Scientist: How does a small helical binder grip a surface made largely of loops, where hydrophobic side chains mingle with acidic ones and exposed backbone? The target is an isochorismatase-like domain-containing protein from Actinomycetes.

Target sequence: MDVSVIDPYPMPGPDLLVENRVDWTVDPERSALLVLNMQGFFLRPYARGTSPLDPLLANCSALMETCRRLRVPIVHTVQPGTQAPGERGLLTDFWGKGLDDVLEDAAIVDEVAPDASGAVLSAWRYSAFFGSGLERQLRSLGCEQLVICGVYAHLGCATTAVDAFSHNLEVFLAADAVADFSAHEHRAALAWAASCCAAVKPTAELTAELLGDAARAPRS

Starting binder, 86 residues: MTLKEQVEEMIKELKEVIAALMADEDLSDEDFNDLEERFNKIIDKLNNAGKDELTPSQKAYLLLQLNLLFERVEDALEEQEERRRR

Co-folded model of the target and the binder:
């Protein structure tokens, strides 16, 4: 793989015209936040101080802070460092060797660091469900909804969205808390997910839904 | 040796043990028990490490890697035993 530089591009904003086909709203009592592969290695191709990286970090952090306040479970994924050839499988054909065990590359960046209570799972392929135990984790937490953020929108984020949908989860893809190789791929992933497996919403809308009156005053 | 260096050495050792088992080399019960004891000591050190030594993200990643690799040692041993029964 040689995704060594990703050109700055505008993060999708309020003028994003994505047609959702569902009217789902996120509920803090039955949702979890999934933060995909926010590791130094995958973010290094973006220039700091530019879009989409700075808004990606800010929006993921905002979702995490809201979820922590409301005790919504947060699950992180990381792609493991140096893998044996069989463990990485066909990913090597498309992307090369992947990240190694250099800790600055492999660790989640500080802006979205897991806390002591956050689960961290291994991501082996594009979907966070593949070989990770994510389904078991979400069932044990009683989750019926999954909010997805992180990288990359058309790969891990989109494939995880369709898998979550297949597990009968209401999926929310955070339109401005994901990033991709280009504006085109980013927008295409959002449109595709909205058409078949997810409610695509900006972070501000997801945050407002989580903080809504019904969400803050549950019946006993 | 820093805790980070101790963990990196354990990771290296676990990978070497996995490779040896996949190549059908023996690992005695005594050597496995010694490995397991040293592994558990490293896990305890990581769980008790202060933020000055490792960031929360670094600690989380290293714990995940160590547990994954130790599970692979156990799986490799089981696979080796199955191969030898056939």
């Amino acid at each position: 793989m040689d995704v060594s530089v990703i050109d700055p591009y505008p993060m999708p904003g309020p003028d994003l015209l994505v047609e959702n086909r569902v009217d789902w709203t996120v509920d803090p009592e039955r949702s979890a936040l999934l933060v995909l592969n926010m590791q130094g290695f995958f973010l290094r191709p973006y220039a700091r101080g530019t879009s989409p990286l700075d808004p990606l970090l800010a929006n993921c952090s905002a979702l995490m802070e809201t979820c922590r306040r409301l005790r919504v479970p947060i699950v992180h994924t990381v792609q493991p460092g140096t893998q044996a050839p069989g463990e990485r499988g066909l990913l090597t054909d498309f992307w090369g060797k992947g990240l190694d065990d250099v800790l600055e590359d492999a660790a989640i960046v500080d802006e979205v660091a897991p806390d002591a209570s956050g689960a961290v799972l291994s991501a082996w392929r594009y979907s966070a469900f593949f070989g990770s135990g994510l389904e078991r984790q979400l069932r044990s937490l009683g989750c019926e909804q999954l909010v997805i953020c992180g990288v990359y929108a058309h790969l891990g984020c989109a494939t995880t969205a369709v898998d979550a949908f297949s597990h009968n989860l209401e999926v929310f893809l955070a339109a401005d808390a994901v990033a991709d190789f280009s504006a085109h791929e980013h927008r295409a992933a959002l449109a595709w997910a909205a058409s078949c497996c997810a409610a695509v919403k900006p972070t501000a809308e997801l945050t407002a839904e989580l903080l809504g009156d019904a969400a803050r005053a549950p019946r006993s | 040796m820093t805790l980070k260096e101790q963990v990196e050495e354990m990771i290296k050792e676990l990978k070497e043990v996995i490779a040896a088992l996949m190549a059908d080399e023996d690992l005695s019960d005594e050597d496995f028990n010694d490995l397991e004891e040293r592994f558990n000591k490293i896990i305890d050190k990581l769980n008790n490490a202060g933020k000055d030594e490792l960031t929360p993200s670094q600690k989380a990643y290293l714990l995940l890697q160590l547990n994954l690799l130790f599970e692979r040692v156990e799986d490799a041993l089981e696979e080796q035993e199955e191969r030898r029964r056939r």

Colleague: All structures and outcomes here are computed predictions, untested by experiment. The binder starts out leaning on helix 3, where S57, Y61, L68 and R72 meet target I108, V78, W124 and E87, respectively. From helix 1, K15 pairs with target D101.

Scientist: Sort A60D+L68F into one of three bins: stronger binder, weaker binder, or no change.

Colleague: Predicted to be a far weaker binder. Binder A60 grazes target P114 and V120, and L68 rests against target W124. The candidate has no reliable placement. A carboxylate beside nonpolar residues may be costly, but the bulkier ring could also be responsible.

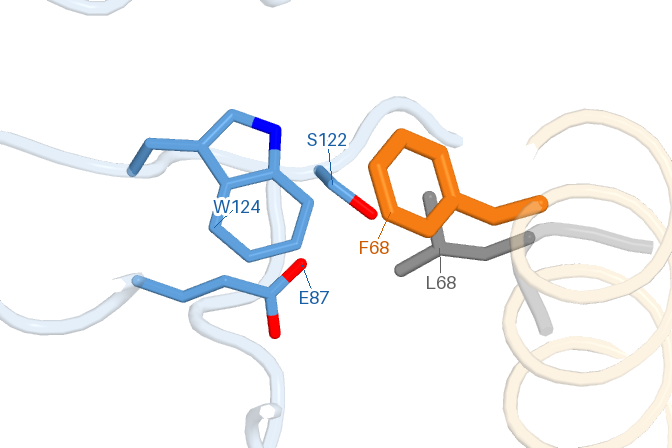
L68F beside target E87, S122 and W124, with the old side chain gray, the new one orange and target residues blue. These views use one predicted model apiece and draw its polar contacts as dashes; some don't hold up in repeat predictions, and the text doesn't count them.

Scientist: How would Y61W+L62I change engagement with the target?

Colleague: Predicted engagement is about unchanged, so the start remains the incumbent. W61 keeps tyrosine's packing against target V78 and A106 and adds D101 and L103, but loses the hydrogen bond to the target's G81 backbone. I62 meets target L103 as leucine does. Gains and losses may cancel.

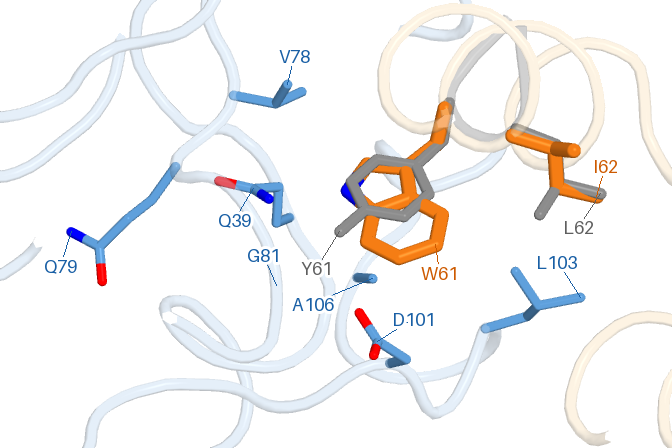
Y61W+L62I with target V78, G81, D101, L103 and A106.

Scientist: Does L54E+Q65K leave binding better or worse?

Colleague: Better, as modelled, making this the incumbent. Q65 only brushes the target, whereas K65 forms a salt bridge with target D101 and a hydrogen bond to the G81 backbone. In a binder loop, L54E gives up a faint contact with target L103. Lysine looks the likelier contributor, though the swaps come together.

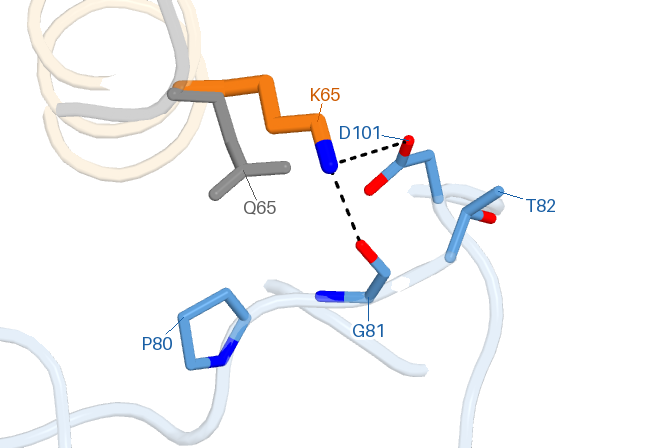
Q65K with target P80, G81, T82 and D101.

Scientist: Does K65N improve recognition of the target?

Colleague: No, predicted recognition worsens sharply. Short, neutral asparagine loses both the salt bridge and the backbone hydrogen bond, hardly reaching target D101. That suggests lysine's reach and charge are useful here.

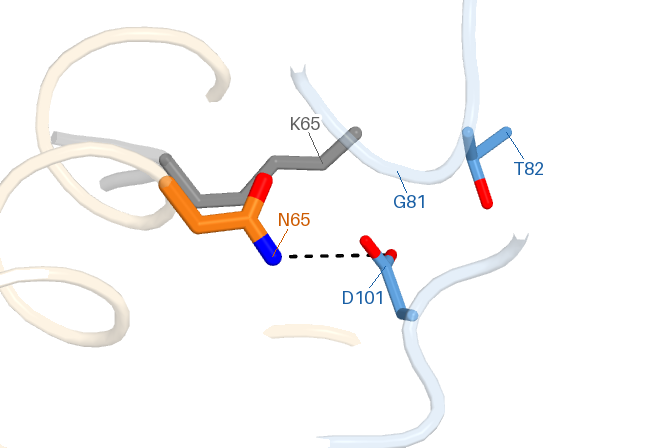
K65N with target G81, T82 and D101.

Scientist: I only have budget for candidates that improve binding. Does Q58Y qualify?

Colleague: It doesn't; predicted binding drops steeply. Binder Q58 lies against target L103. A rigid aromatic ring may not fit there, but without a dependable bound structure, that remains an inference.

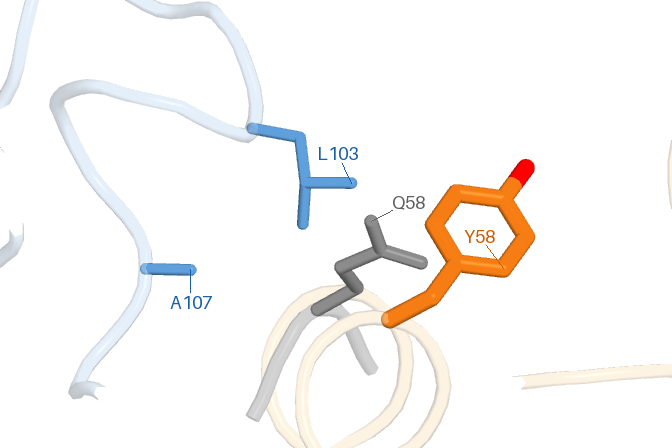
Q58Y with target L103 and A107.

Scientist: Would L64F+K65S be worth keeping?

Colleague: No, computed binding declines. F64 retains leucine's contacts with target V78, V120 and L121 and adds P80 and S122. S65, however, loses lysine's bonds to target G81 and D101. The extra packing may not repay that loss, though neither swap is isolated.

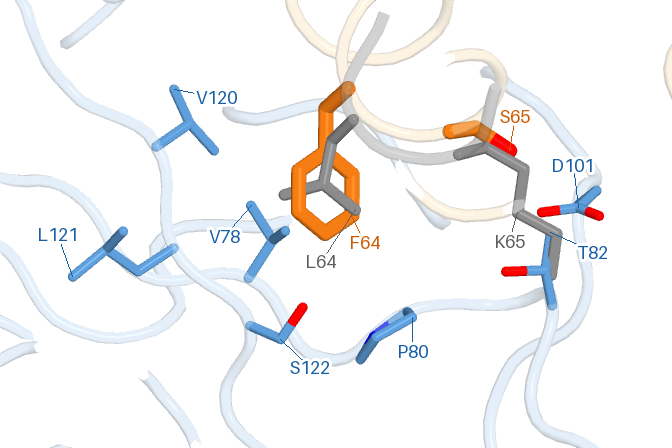
L64F+K65S with target V78, P80, D101, V120, L121 and S122.

Scientist: Which bin takes Q58V+L62A: stronger, weaker or unchanged?

Colleague: Much weaker, by prediction. Binder Q58 and L62 both press against target L103, and the candidate finds no convincing placement. Shortening both may leave that leucine poorly covered, but the blame can't be divided.

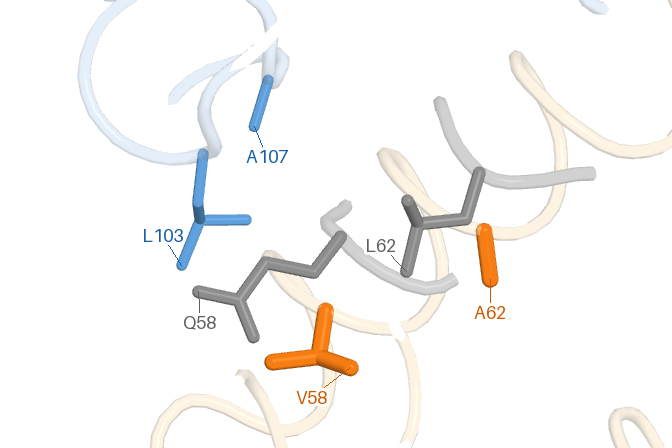
Q58V+L62A with target L103 and A107.

Scientist: What does S57Q do to engagement?

Colleague: It greatly weakens predicted engagement. Binder S57 nestles against target I108 and hydrogen-bonds to its backbone. With glutamine, the binding arrangement becomes uncertain. Glutamine can also form hydrogen bonds, so the likely problem is size at this close approach.

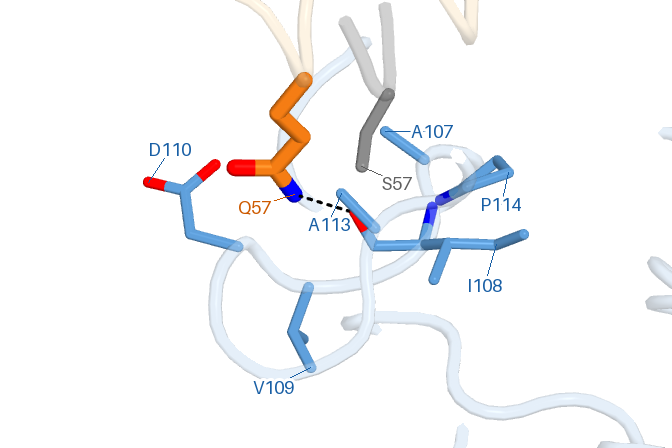
S57Q with target A107, I108, D110 and P114.

Scientist: Tell me whether A60L+R72E binds better or worse than the incumbent.

Colleague: Far worse in the predictions, with no trustworthy pose. Binder R72 forms a salt bridge with target E87, which glutamate would probably repel. Leucine might also crowd target P114 and V120, where A60 just reaches. Either swap could account for it.

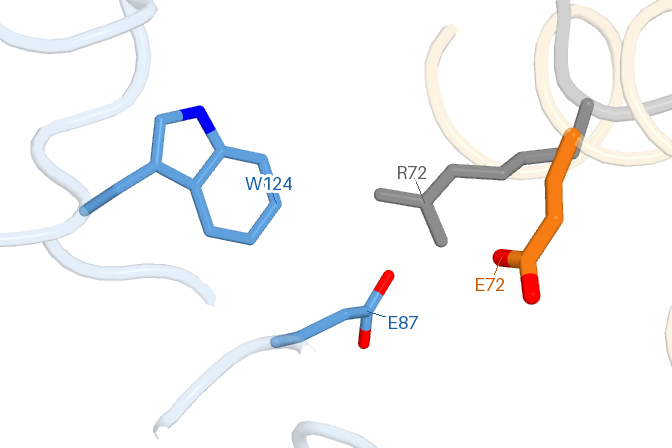
R72E with target E87 and W124.

Scientist: Does I11F+L62A confer improved recognition?

Colleague: Yes, predicted recognition improves, and this becomes the incumbent. On helix 1, I11 makes no lasting target contact, but F11 reaches target D101 and L103, while A62 largely withdraws from L103. Binder K4 and E8 also engage that leucine, and I18 meets target A84. The ring may use room that alanine vacates, so the credit belongs to the pair.

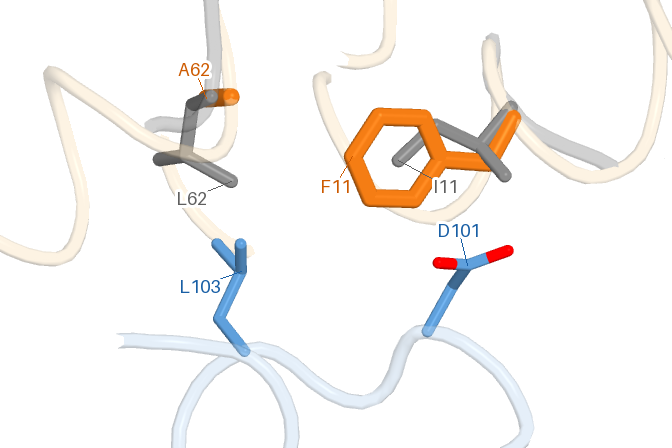
I11F+L62A with target D101 and L103, the old binder laid onto the new pose.

Scientist: Does E54V earn a place in my budget?

Colleague: It does; expected binding goes up, and the swap joins the incumbent. In the binder's loop, E54 skims target L103, while V54 has no persistent target contact. The contacts don't explain this gain.

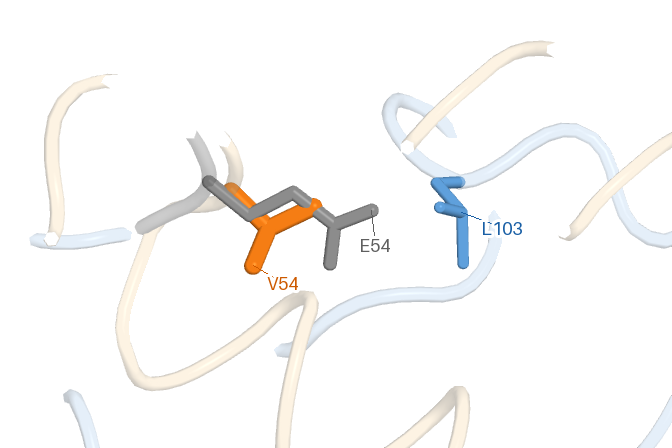
E54V with target L103.

Scientist: If S57Y+Y61F were adopted, would it be worth keeping?

Colleague: No, predicted binding falls drastically, with no credible placement. Binder Y61 hydrogen-bonds to target D101 and the G81 backbone, and phenylalanine lacks its hydroxyl. Tyrosine at 57 also puts bulk where serine fits against target I108. Lost bonds, crowding or both could be responsible.

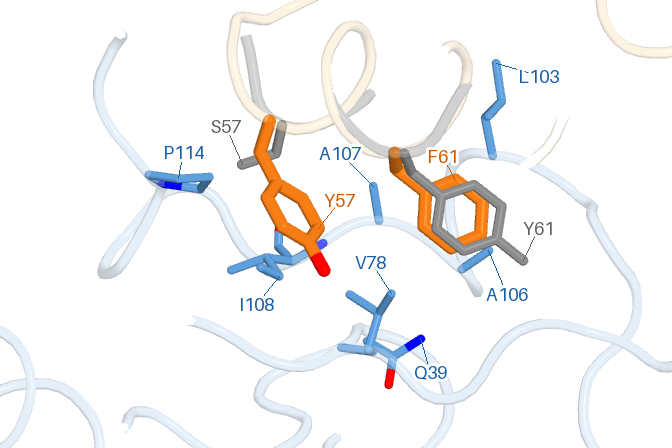
S57Y+Y61F laid onto the earlier design's pose, with target V78, L103, A106 and I108.

Scientist: Is I43T+K65V a stronger binder, a weaker one, or no change?

Colleague: Essentially no predicted change, so the incumbent stays. Position 43, on binder helix 2, makes no steady target contact with either side chain. V65 gives up lysine's bonds to target G81, Q83 and D101. Meanwhile, binder K15 gains a hydrogen bond to the target's T82 backbone, and Y61 adds packing against target L103 and A107, which may compensate.

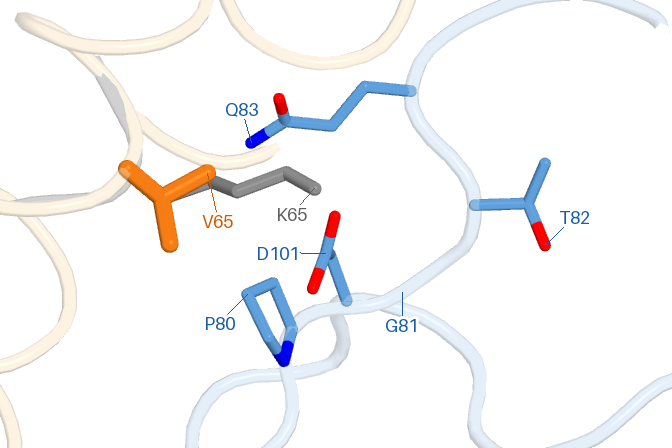
K65V with target P80, G81, Q83 and D101.

Scientist: How would K65I alter engagement?

Colleague: It weakens modelled engagement. Isoleucine rests on target P80 but cannot make lysine's polar bonds, and binder L64 and L68 lose contact with target V78 and P80, respectively. The valine candidate shares those losses, but its gains at K15 and Y61 are absent here, which might explain the difference.

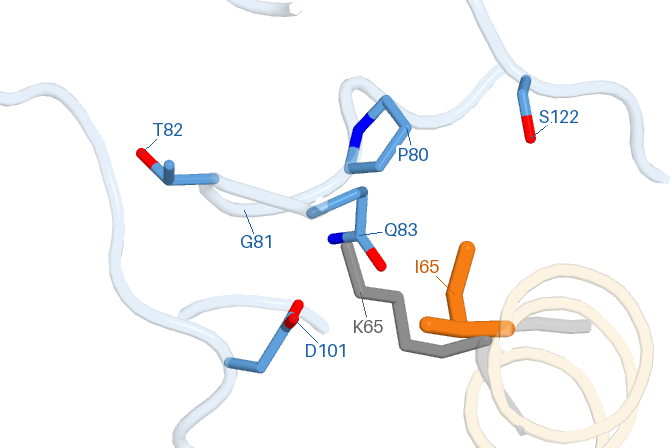
K65I with target P80, G81, Q83 and D101.

Scientist: Does K4R+A19G leave binding better or worse?

Colleague: Neither; predicted binding looks about equal, and the incumbent stands. R4 still touches target L103 but loses lysine's salt bridge to E104, and G19 drops alanine's contact with target P85. These contacts may be dispensable, or offset by a backbone hydrogen bond gained between binder L69 and target Q83.

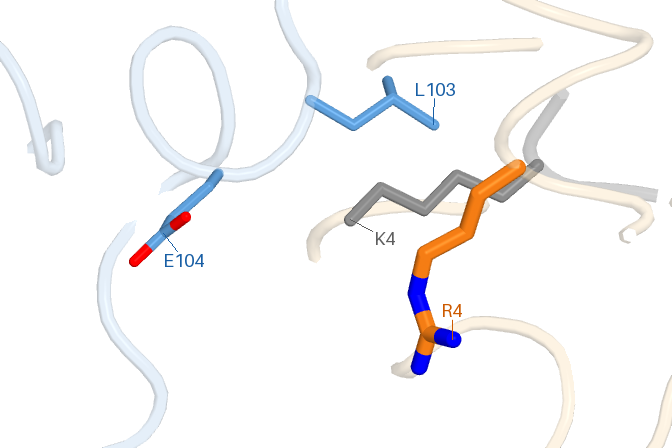
K4R with target L103 and E104.

Scientist: Which design ranks best overall?

Colleague: The one carrying I11F+L54V+L62A+Q65K, predicted to bind far better than the start, with a confidently modelled interface.

Its sequence: MTLKEQVEEMFKELKEVIAALMADEDLSDEDFNDLEERFNKIIDKLNNAGKDEVTPSQKAYALLKLNLLFERVEDALEEQEERRRR

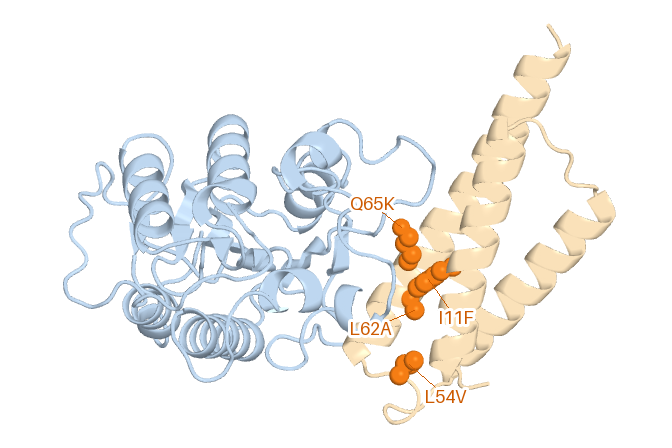
The whole final complex, with the target pale blue, the binder pale orange and side chains that differ from the start as orange spheres.

Scientist: So what does this target want from a binder?

Colleague: Along helix 3, the predictions favor a small hydrogen-bonding S57 at target I108, Q58 against target L103, and Y61 offering both ring and hydroxyl. Nonpolar L64 and L68 cover target V78, V120, P80 and W124, while positive K65 and R72 face target D101 and E87. Lysine beats asparagine and isoleucine at 65, though valine holds level alongside I43T. Around target L103, the predictions favor helix 1's aromatic F11 paired with a small A62, and in the binder's loop they prefer valine to glutamate at 54.

They disfavor bulk at binder position 57 and tyrosine at 58. More tentatively, since these swaps come in pairs, they argue against enlarging A60, removing Y61's hydroxyl, reversing R72's charge, or shortening positions 58 and 62 together.